# Replacements in a minibinder against a FAD-binding PCMH-type protein

The target was a FAD-binding PCMH-type domain-containing protein from a marine sediment metagenome.

Target sequence: MNKISYRHLPRFDHLEPKTVEEVCSLLSKYKGEAKVIAGGTDLLPAMRNRKLTPGYIINIKPIANLDYIDYDDTEGLRIGALATLCDIETSPVIREKFPMIADAASKIGTPQVRNTGTIGGNLCNAAPSADTAPPLIGLGARAKINGPNKERIIALEEFFTGPGQTVLQAGEILTEIQIPNPLPYSPRG

Starting binder sequence: EEEPYFIFIDVEGDYVFGFLWVGEDVFMLEVELEVPDVEEAERLIRLLRREMRKIAERYYEEKRRRR

Backbone model:
């Protein structure tokens, strides 16, 4: 039957900011002592094995209005960082207009992992096997990054700097992935 | 407010993990999924949440006895 394993870990604090601005402020304040929990990361096994012993865990999953999947005929597709892989896999608009994204999400892990894992967690984990990145990059996706007093948007292919590494600076988090519509043919005289 | 605790639960690989912050301590609980199944994962999430609440209740009961 199900056996629950228990571990007493080194003390760390759990923070639940209510806004992206608060997340950025906390990340700026605590820097390398803080780690974000967003779902779909390798953080939990690393903490279980004490490979990581952060002083703070910032839980961003309760932040409202980051789990959207929005489509606009002009601007294209916008996916909030807390959208679950399950929601992406099953999204009618993604399946209709960007089926390779839904297909890639469907191949990540197991059904139960996809119910809690988020696209933001998957991309920020930056594992070599991050299966959502290649199709997103092929579609010209951009990453929206929020920082302490600014936001920046970069090409998703520039987001990754190595295994397990991204361009995120202290105080920054990924908040949205933007996928443009294919450009219509537009002859210019 | 007077007996606060926090629970975070996530699924990674074949495991359901939970963190419980209670008083000055942090506990991590984990339970294995024997088959990949969404309903079973949700059941285990509920199981871990119940167990973590029990741990928190015992924690504060023990703390009250020590004062």
């Amino acid at each position: 039957m199900n056996k629950i394993s228990y571990r007493h870990l080194p003390r760390f604090d759990h923070l639940e900011p209510k806004t992206v601005e608060e997340v950025c402020s906390l990340l700026s304040k605590y820097k390398g002592e803080a780690k974000v929990i967003a779902g779909g990361t390798d953080l939990l096994p690393a903490m279980r094995n004490r490979k990581l012993t952060p002083g703070y865990i910032i839980n961003i999953k309760p932040i409202a209005n980051l789990d959207y999947i929005d489509y606009d005929d002009t601007e294209g597709l916008r996916i909030g960082a807390l959208a679950t892989l399950c929601d992406i896999e099953t999204s009618p608009v993604i399946r209709e207009k960007f089926p390779m994204i839904a297909d890639a999400a469907s191949k990540i892990g197991t059904p139960q992992v996809r119910n809690t894992g988020t696209i933001g967690g998957n991309l920020c984990n930056a594992a070599p096997s991050a299966d959502t990145a290649p199709p997103l990059i092929g579609l010209g996706a951009r990453a929206k990054i929020n920082g302490p007093n600014k936001e920046r948007i970069i090409a998703l292919e520039e987001f990754f700097t190595g295994p397990g590494q991204t361009v995120l600076q202290a105080g920054e988090i990924l908040t949205e992935i933007q996928i443009p519509n294919p450009l219509p043919y537009s002859p210019r005289g | 407010e007077e007996e606060p605790y926090f629970i975070f639960i996530d699924v990674e690989g074949d495991y359901v993990f939970g963190f419980l912050w209670v008083g000055e301590d942090v506990f991590m609980l984990e339970v294995e999924l024997e088959v990949p199944d969404v309903e079973e994962a949700e059941r285990l999430i509920r199981l871990l949440r119940r167990e973590m609440r029990k741990i928190a209740e015992r924690y504060y009961e023990e703390k009250r006895r020590r004062r």

All structures and effects were computed, not measured, with each effect judged by comparing predicted interfaces.

## 1. Binder position 33

With serine in place of Leu33, predicted affinity was about the same as for the starting binder, which remained the template. Leucine had rested against the target's Gln112 from a loop, whereas the smaller serine only grazed it. Binder Glu34 gained a hydrogen bond to the backbone of target Met1, which may have offset the loss.

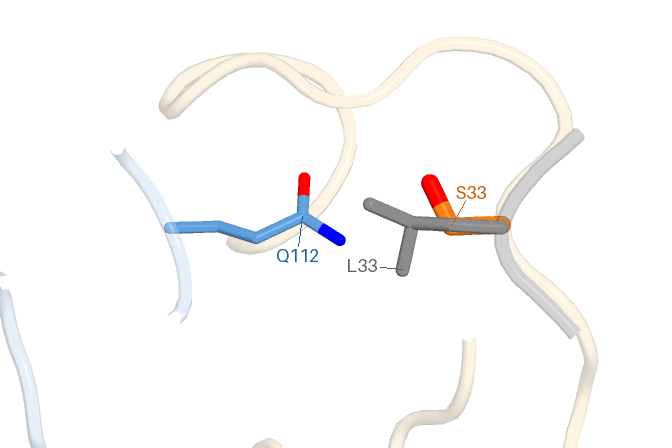
Serine (orange) in place of binder Leu33 (gray), with target Gln112 (blue). The close-ups each come from a single predicted structure, whose polar contacts are dashed; some don't hold up in repeat predictions, and the text doesn't count them.

## 2. Binder positions 6 and 40

Leucine in place of Phe6 and asparagine in place of Glu40 had no appreciable predicted effect, and the template was kept. The old side chains had only brushed the target's His14 and Asn2, respectively, and neither new one made lasting contact. Binder Phe8 gained contact with target His14, while links to target Gln112 and Thr116 were lost. Both replaced residues seemed peripheral.

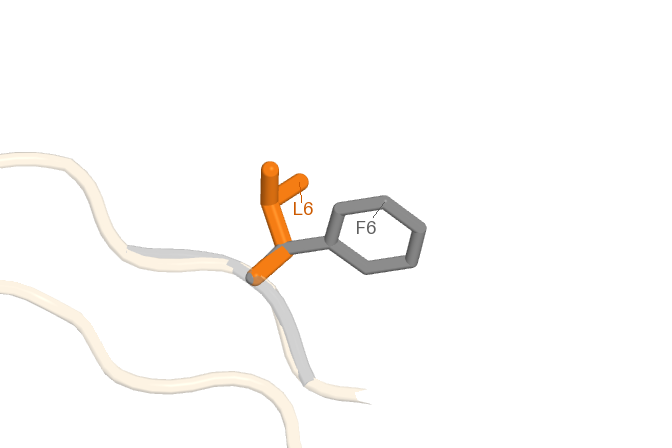
Leucine in place of binder Phe6, with the old binder overlaid on the new pose and no target residue near enough to draw.

## 3. Binder position 55

Methionine in place of Ile55 gave higher predicted affinity, and this design became the template. Both side chains lay against the target's Tyr6 from the binder's helix. Binder Glu51 now leaned on that ring too, although binder Asp10 lost its hydrogen bond to target Thr116. Methionine is unbranched and flexible, and its sulfur interacts well with aromatic rings, so it may have fitted the tyrosine more closely.

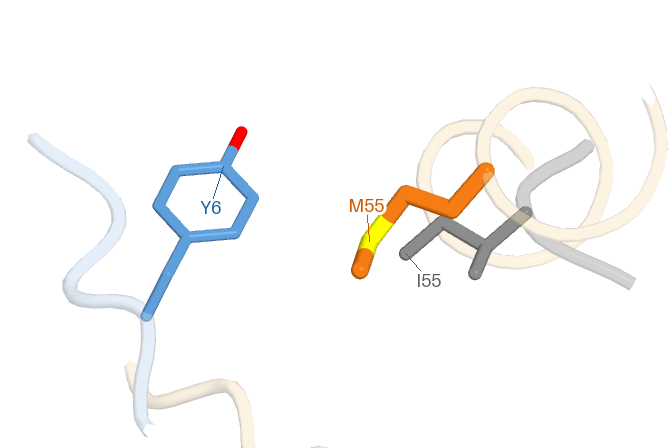
Methionine in place of binder Ile55, with target Tyr6.

## 4. Binder positions 6 and 17

The next design had arginine in place of Phe6 and tyrosine in place of Phe17. The predicted effect was positive, and both replacements joined Met55 in the template.

Phe6, which in the previous template had lain against target His14, gave way to an arginine that scarcely reached it. On the second strand, Phe17 had met target Leu44, Pro45 and Arg48, but tyrosine kept only Leu44. Binder Phe19 and Met28 also lost some packing, so the contacts did not explain the gain. More polar side chains may have suited these positions, but neither replacement was tested alone.

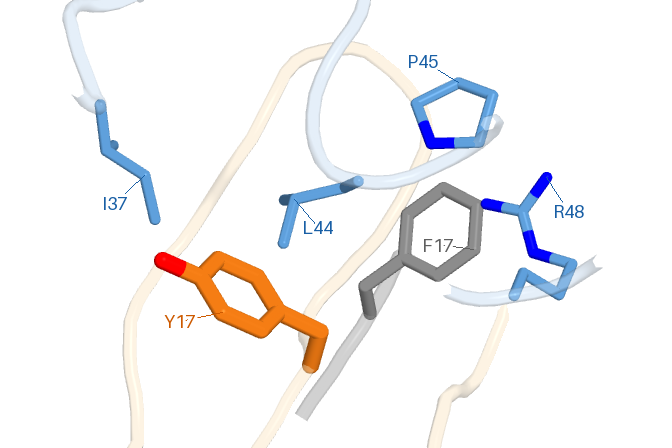
Tyrosine in place of binder Phe17, with target Ile37, Leu44, Pro45 and Arg48.

## 5. Binder positions 8 and 35

Predicted affinity held steady with tyrosine in place of Phe8 and aspartate in place of Val35, so neither was adopted. The tyrosine preserved the ring's contact with target His14 and added a hydrogen bond to target Asn59. The aspartate, like valine, only skimmed target Gln112. The new bond may have been worth little because it had to compete with water.

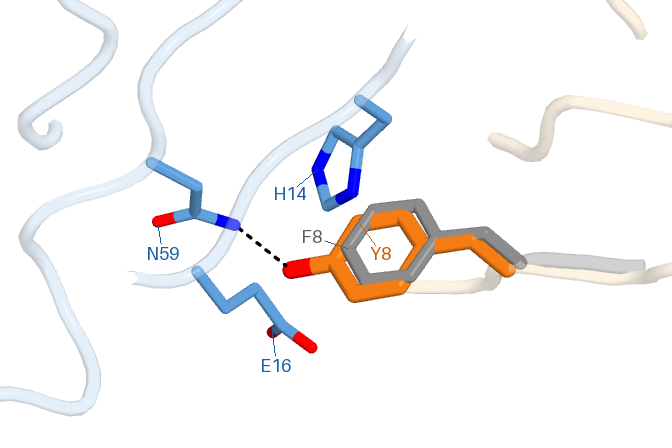
Tyrosine in place of binder Phe8, with target His14, Glu16 and Asn59.

## 6. Binder position 44

Alanine in place of the binder's Leu44 lowered predicted affinity and was discarded. The leucine had reached from the helix to target Asn2, and alanine made no lasting contact. The binder's strands gained packing with target Ile37 and Leu44, but the backbone hydrogen bonds from binder Val11 to target Lys61 and from binder Leu33 to target Gln112 disappeared. A large hydrophobic side chain here probably helped seat the target's N-terminal segment.

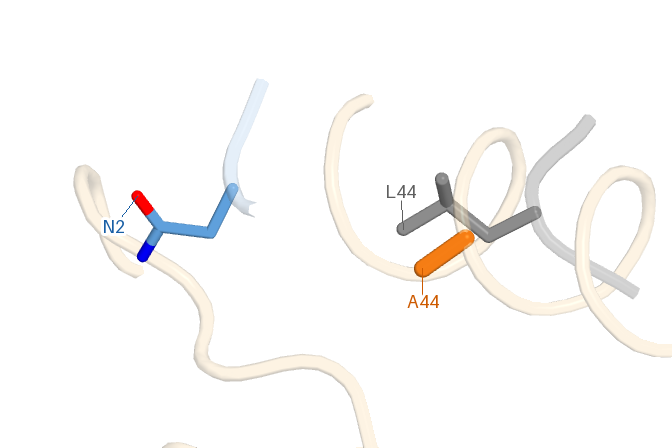
Alanine in place of binder Leu44, with target Asn2.

## 7. Binder position 33

For lysine in place of Leu33, the predicted effect was negative, and the template stayed. In this template, leucine had both nestled against target Gln112 and hydrogen-bonded to it through the backbone. Lysine did neither and merely brushed target Asn2. Binder Glu34 also lost its bond to Gln112, while binder Glu32 paired with the backbone of target Lys3.

Serine had been tolerated in the starting binder, so leucine itself did not appear essential. The long, charged lysine may instead have drawn the loop away from Gln112.

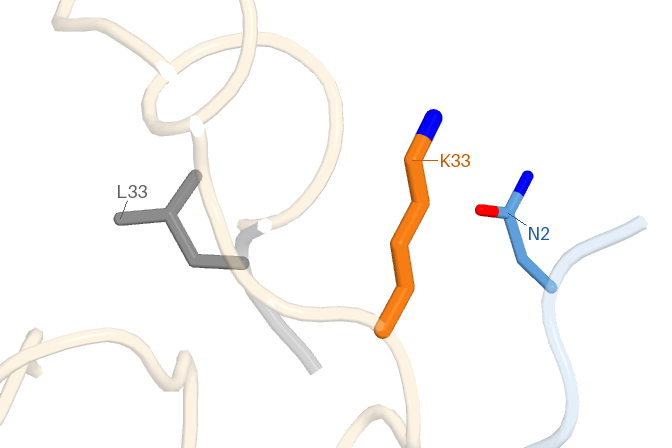
Lysine in place of binder Leu33, with target Asn2 and the old binder overlaid on the new pose.

## 8. Binder positions 26 and 28

Aspartate in place of Val26 and lysine in place of Met28 made predicted affinity much lower, and both were dropped. In the template, these third-strand residues had paired backbone to backbone with target Leu9 and Arg7, respectively. Val26 had also rested on target Arg11 and Phe12, and Met28 on target Leu9 and Leu44.

The new design could not be placed reliably on the target, so its contacts were unknown. Burying charges against this largely hydrophobic surface was probably costly, and aspartate also favors strands poorly. Either replacement could have been responsible.

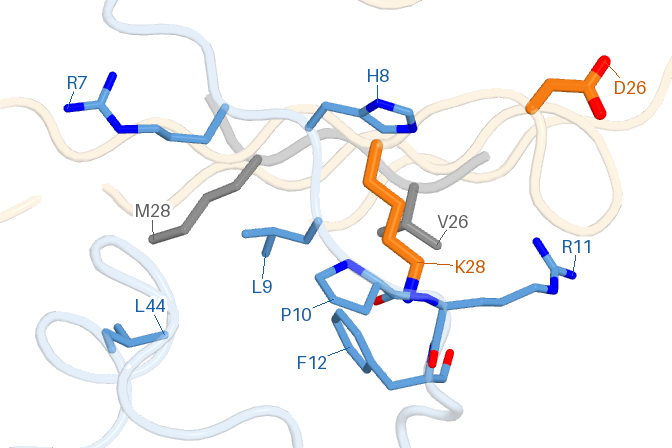
Aspartate and lysine in place of binder Val26 and Met28, overlaid on the template's pose, with target Arg7 through Phe12 and Leu44.

## 9. Binder positions 27 and 35

Tyrosine in place of Phe27, together with aspartate in place of Val35, left predicted affinity essentially unchanged, and the template was retained. Either ring lay against target His8, and binder Arg6 gained a hydrogen bond to target His14. Position 35 again had only marginal contact with target Gln112. Its appearance in another neutral design suggested that this loop position mattered little.

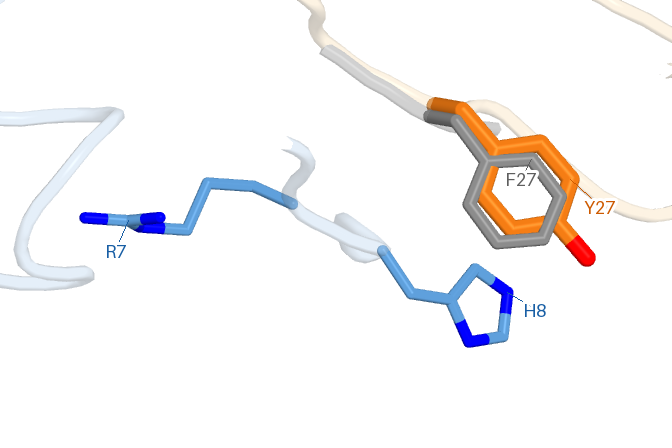
Tyrosine in place of binder Phe27, with target Arg7 and His8.

## 10. Binder position 29

The predicted effect of phenylalanine in place of Leu29 was neutral, and it was not carried forward. Leucine had touched target Ile4 and Tyr6, while phenylalanine kept only Tyr6. Binder Val31 took up contact with Ile4, and binder Glu51 lost its packing and hydrogen bond with Tyr6. The larger ring appeared to redistribute the contacts without improving the fit.

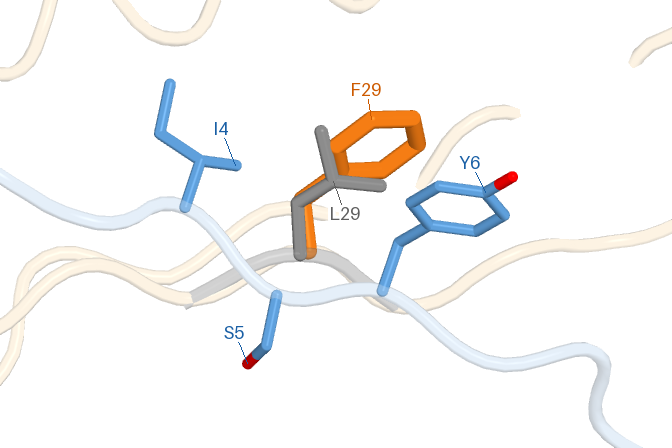
Phenylalanine in place of binder Leu29, with target Ile4, Ser5 and Tyr6.

## 11. Binder positions 6 and 34

With methionine in place of Arg6 and lysine in place of Glu34, predicted affinity was lower, and the template stood. Methionine made fuller contact with target His14 than arginine had, but lysine lost the backbone hydrogen bond from position 34 to target Gln112. Binder Val11 and Gly13 lost their bonds to target Lys61 and Thr116, and binder Glu12 came near the like-charged target Asp42. Reversing the loop's charge may have unsettled this region, though the methionine could also have contributed.

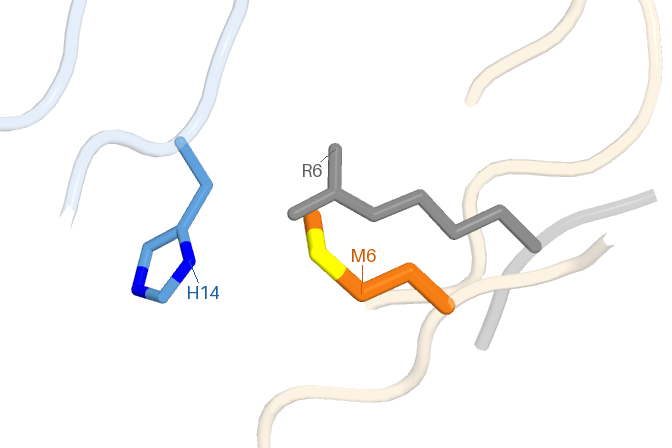
Methionine in place of binder Arg6, with target His14.

## 12. Binder positions 11 and 51

Proline in place of Val11 and lysine in place of Glu51 had a strongly negative predicted effect, and neither was kept. Valine had made a backbone hydrogen bond to target Lys61 and touched target Thr116, whereas proline met target Thr41 in a shifted pose. Glu51 had lain against target Ile4 and Tyr6 and hydrogen-bonded to the latter, but lysine had no lasting contact. The salt bridge between binder Asp10 and target Lys61 also broke.

Proline lacks a backbone NH and tends to distort strands, so it plausibly disturbed the first strand. Its share of the loss could not be separated from the lysine's.

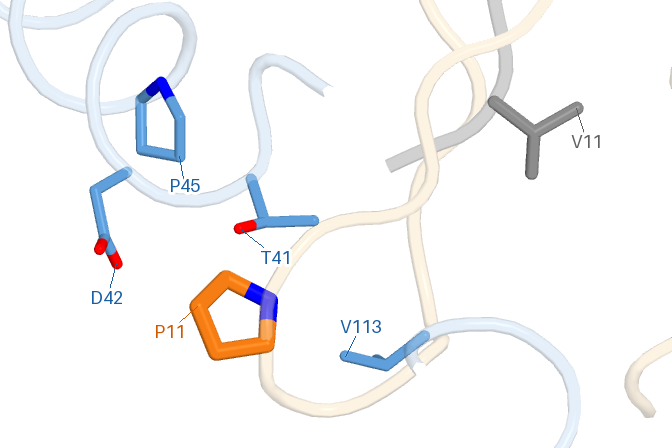
Proline in place of binder Val11, with target Thr41, Asp42, Pro45 and Val113 and the old binder overlaid on the new pose.

## 13. Binder positions 6 and 13

Predicted affinity fell sharply with histidine in place of Arg6 and leucine in place of Gly13, leaving the template as it was. Histidine, like arginine, hardly reached target His14. Glycine's backbone had hydrogen-bonded to target Thr116, while leucine only grazed target Thr110, Gln112 and Val113. The neighboring binder residues Val11 and Asp14 lost their bonds to target Lys61 and Thr110.

These changes pointed toward position 13, although it was not varied alone. Glycine can adopt turn conformations that are difficult for leucine, and it needs less room.

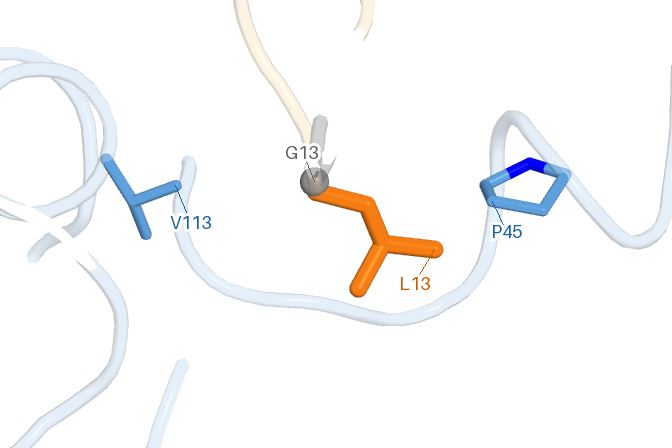
Leucine in place of binder Gly13, with target Pro45 and Val113 and the old binder overlaid on the new pose.

## 14. Binder positions 23 and 34

A design with glutamine in place of Gly23 and tyrosine in place of Glu34 had far lower predicted affinity and was set aside. Both old loop residues had made backbone hydrogen bonds, Gly23 to target Arg11 and Glu34 to target Gln112. No trustworthy binding arrangement emerged for the new design. Glutamine may have strained the turn leading into the third strand, or tyrosine may have displaced the other loop.

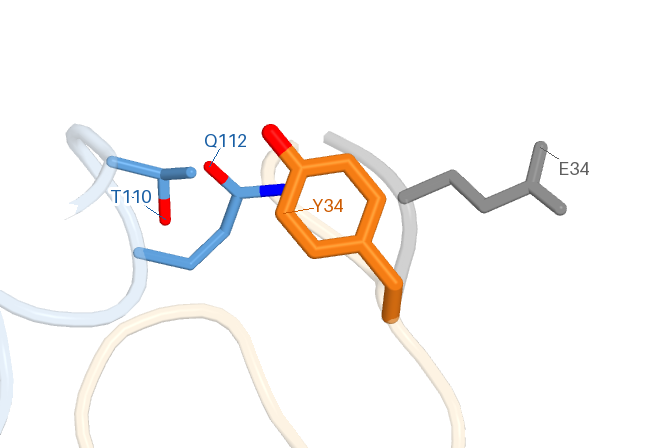
Tyrosine in place of binder Glu34, overlaid on the template's pose, with target Thr110 and Gln112.

## 15. Binder positions 19 and 36

Isoleucine in place of Phe19 and tryptophan in place of Pro36 produced no clear change in predicted affinity, so the template was unchanged. Isoleucine kept contact with target Phe12 but lost target Ile57. Tryptophan retained proline's contacts with target Pro111 and Gln112, extended to Asn115 and Thr116, and hydrogen-bonded to Asn115. Binder Val11 lost its links to target Lys61 and Thr116, and binder Glu12 gained a salt bridge to Lys61 but approached target Asp42. Gains and losses may have cancelled.

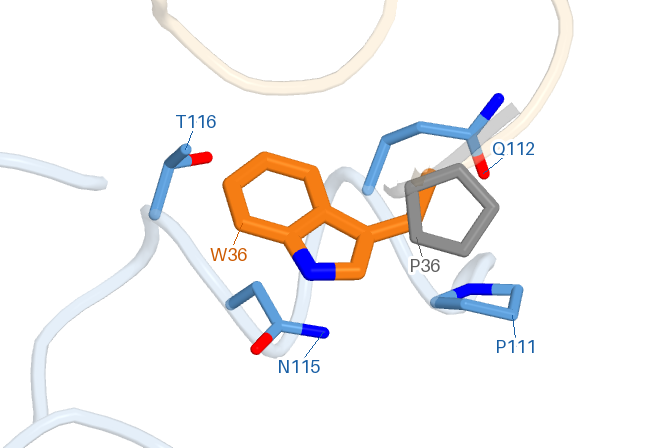
Tryptophan in place of binder Pro36, with target Pro111, Gln112, Asn115 and Thr116.

## The final design and the target's preferences

Design 4 was the best overall, with arginine in place of Phe6, tyrosine in place of Phe17 and methionine in place of Ile55. Its interface was modelled with confidence, and its predicted affinity was far higher than the starting binder's.

Final binder sequence: EEEPYRIFIDVEGDYVYGFLWVGEDVFMLEVELEVPDVEEAERLIRLLRREMRKMAERYYEEKRRRR

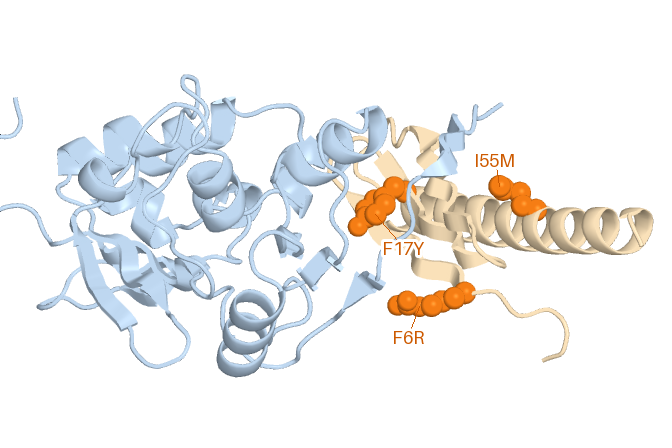
The final complex, with the target pale blue, the binder pale orange and the side chains that differed from the start as orange spheres.

The predictions favored a binder strand that paired through Val26, Met28 and Glu30 with the target's Leu9, Arg7 and Ser5. Hydrophobic side chains suited binder positions 26 and 28, and Glu30 formed a salt bridge with target Arg48. Either phenylalanine or tyrosine served at position 27, against target His8. Binder Phe19 and Trp21 covered target Phe12, though the preference for Trp21 was untested.

On the binder's helix, the predictions favored leucine over alanine at 44, beside target Asn2, and methionine over isoleucine at 55, beside target Tyr6. Arg6 and Tyr17 were favored as a pair. Paired replacements also suggested keeping binder Val11, Gly13, Gly23 and Glu34, whose backbones bonded to the target, along with Glu51.

The predictions disfavored lysine at binder position 33 and, less certainly, charges at 26 and 28, proline at 11, side chains on those glycines and lysine at 34 or 51. Extra contacts alone did not reliably raise predicted affinity, and the safer course appeared to be preserving the strand pairing and loop shapes while refining the fit around target Tyr6.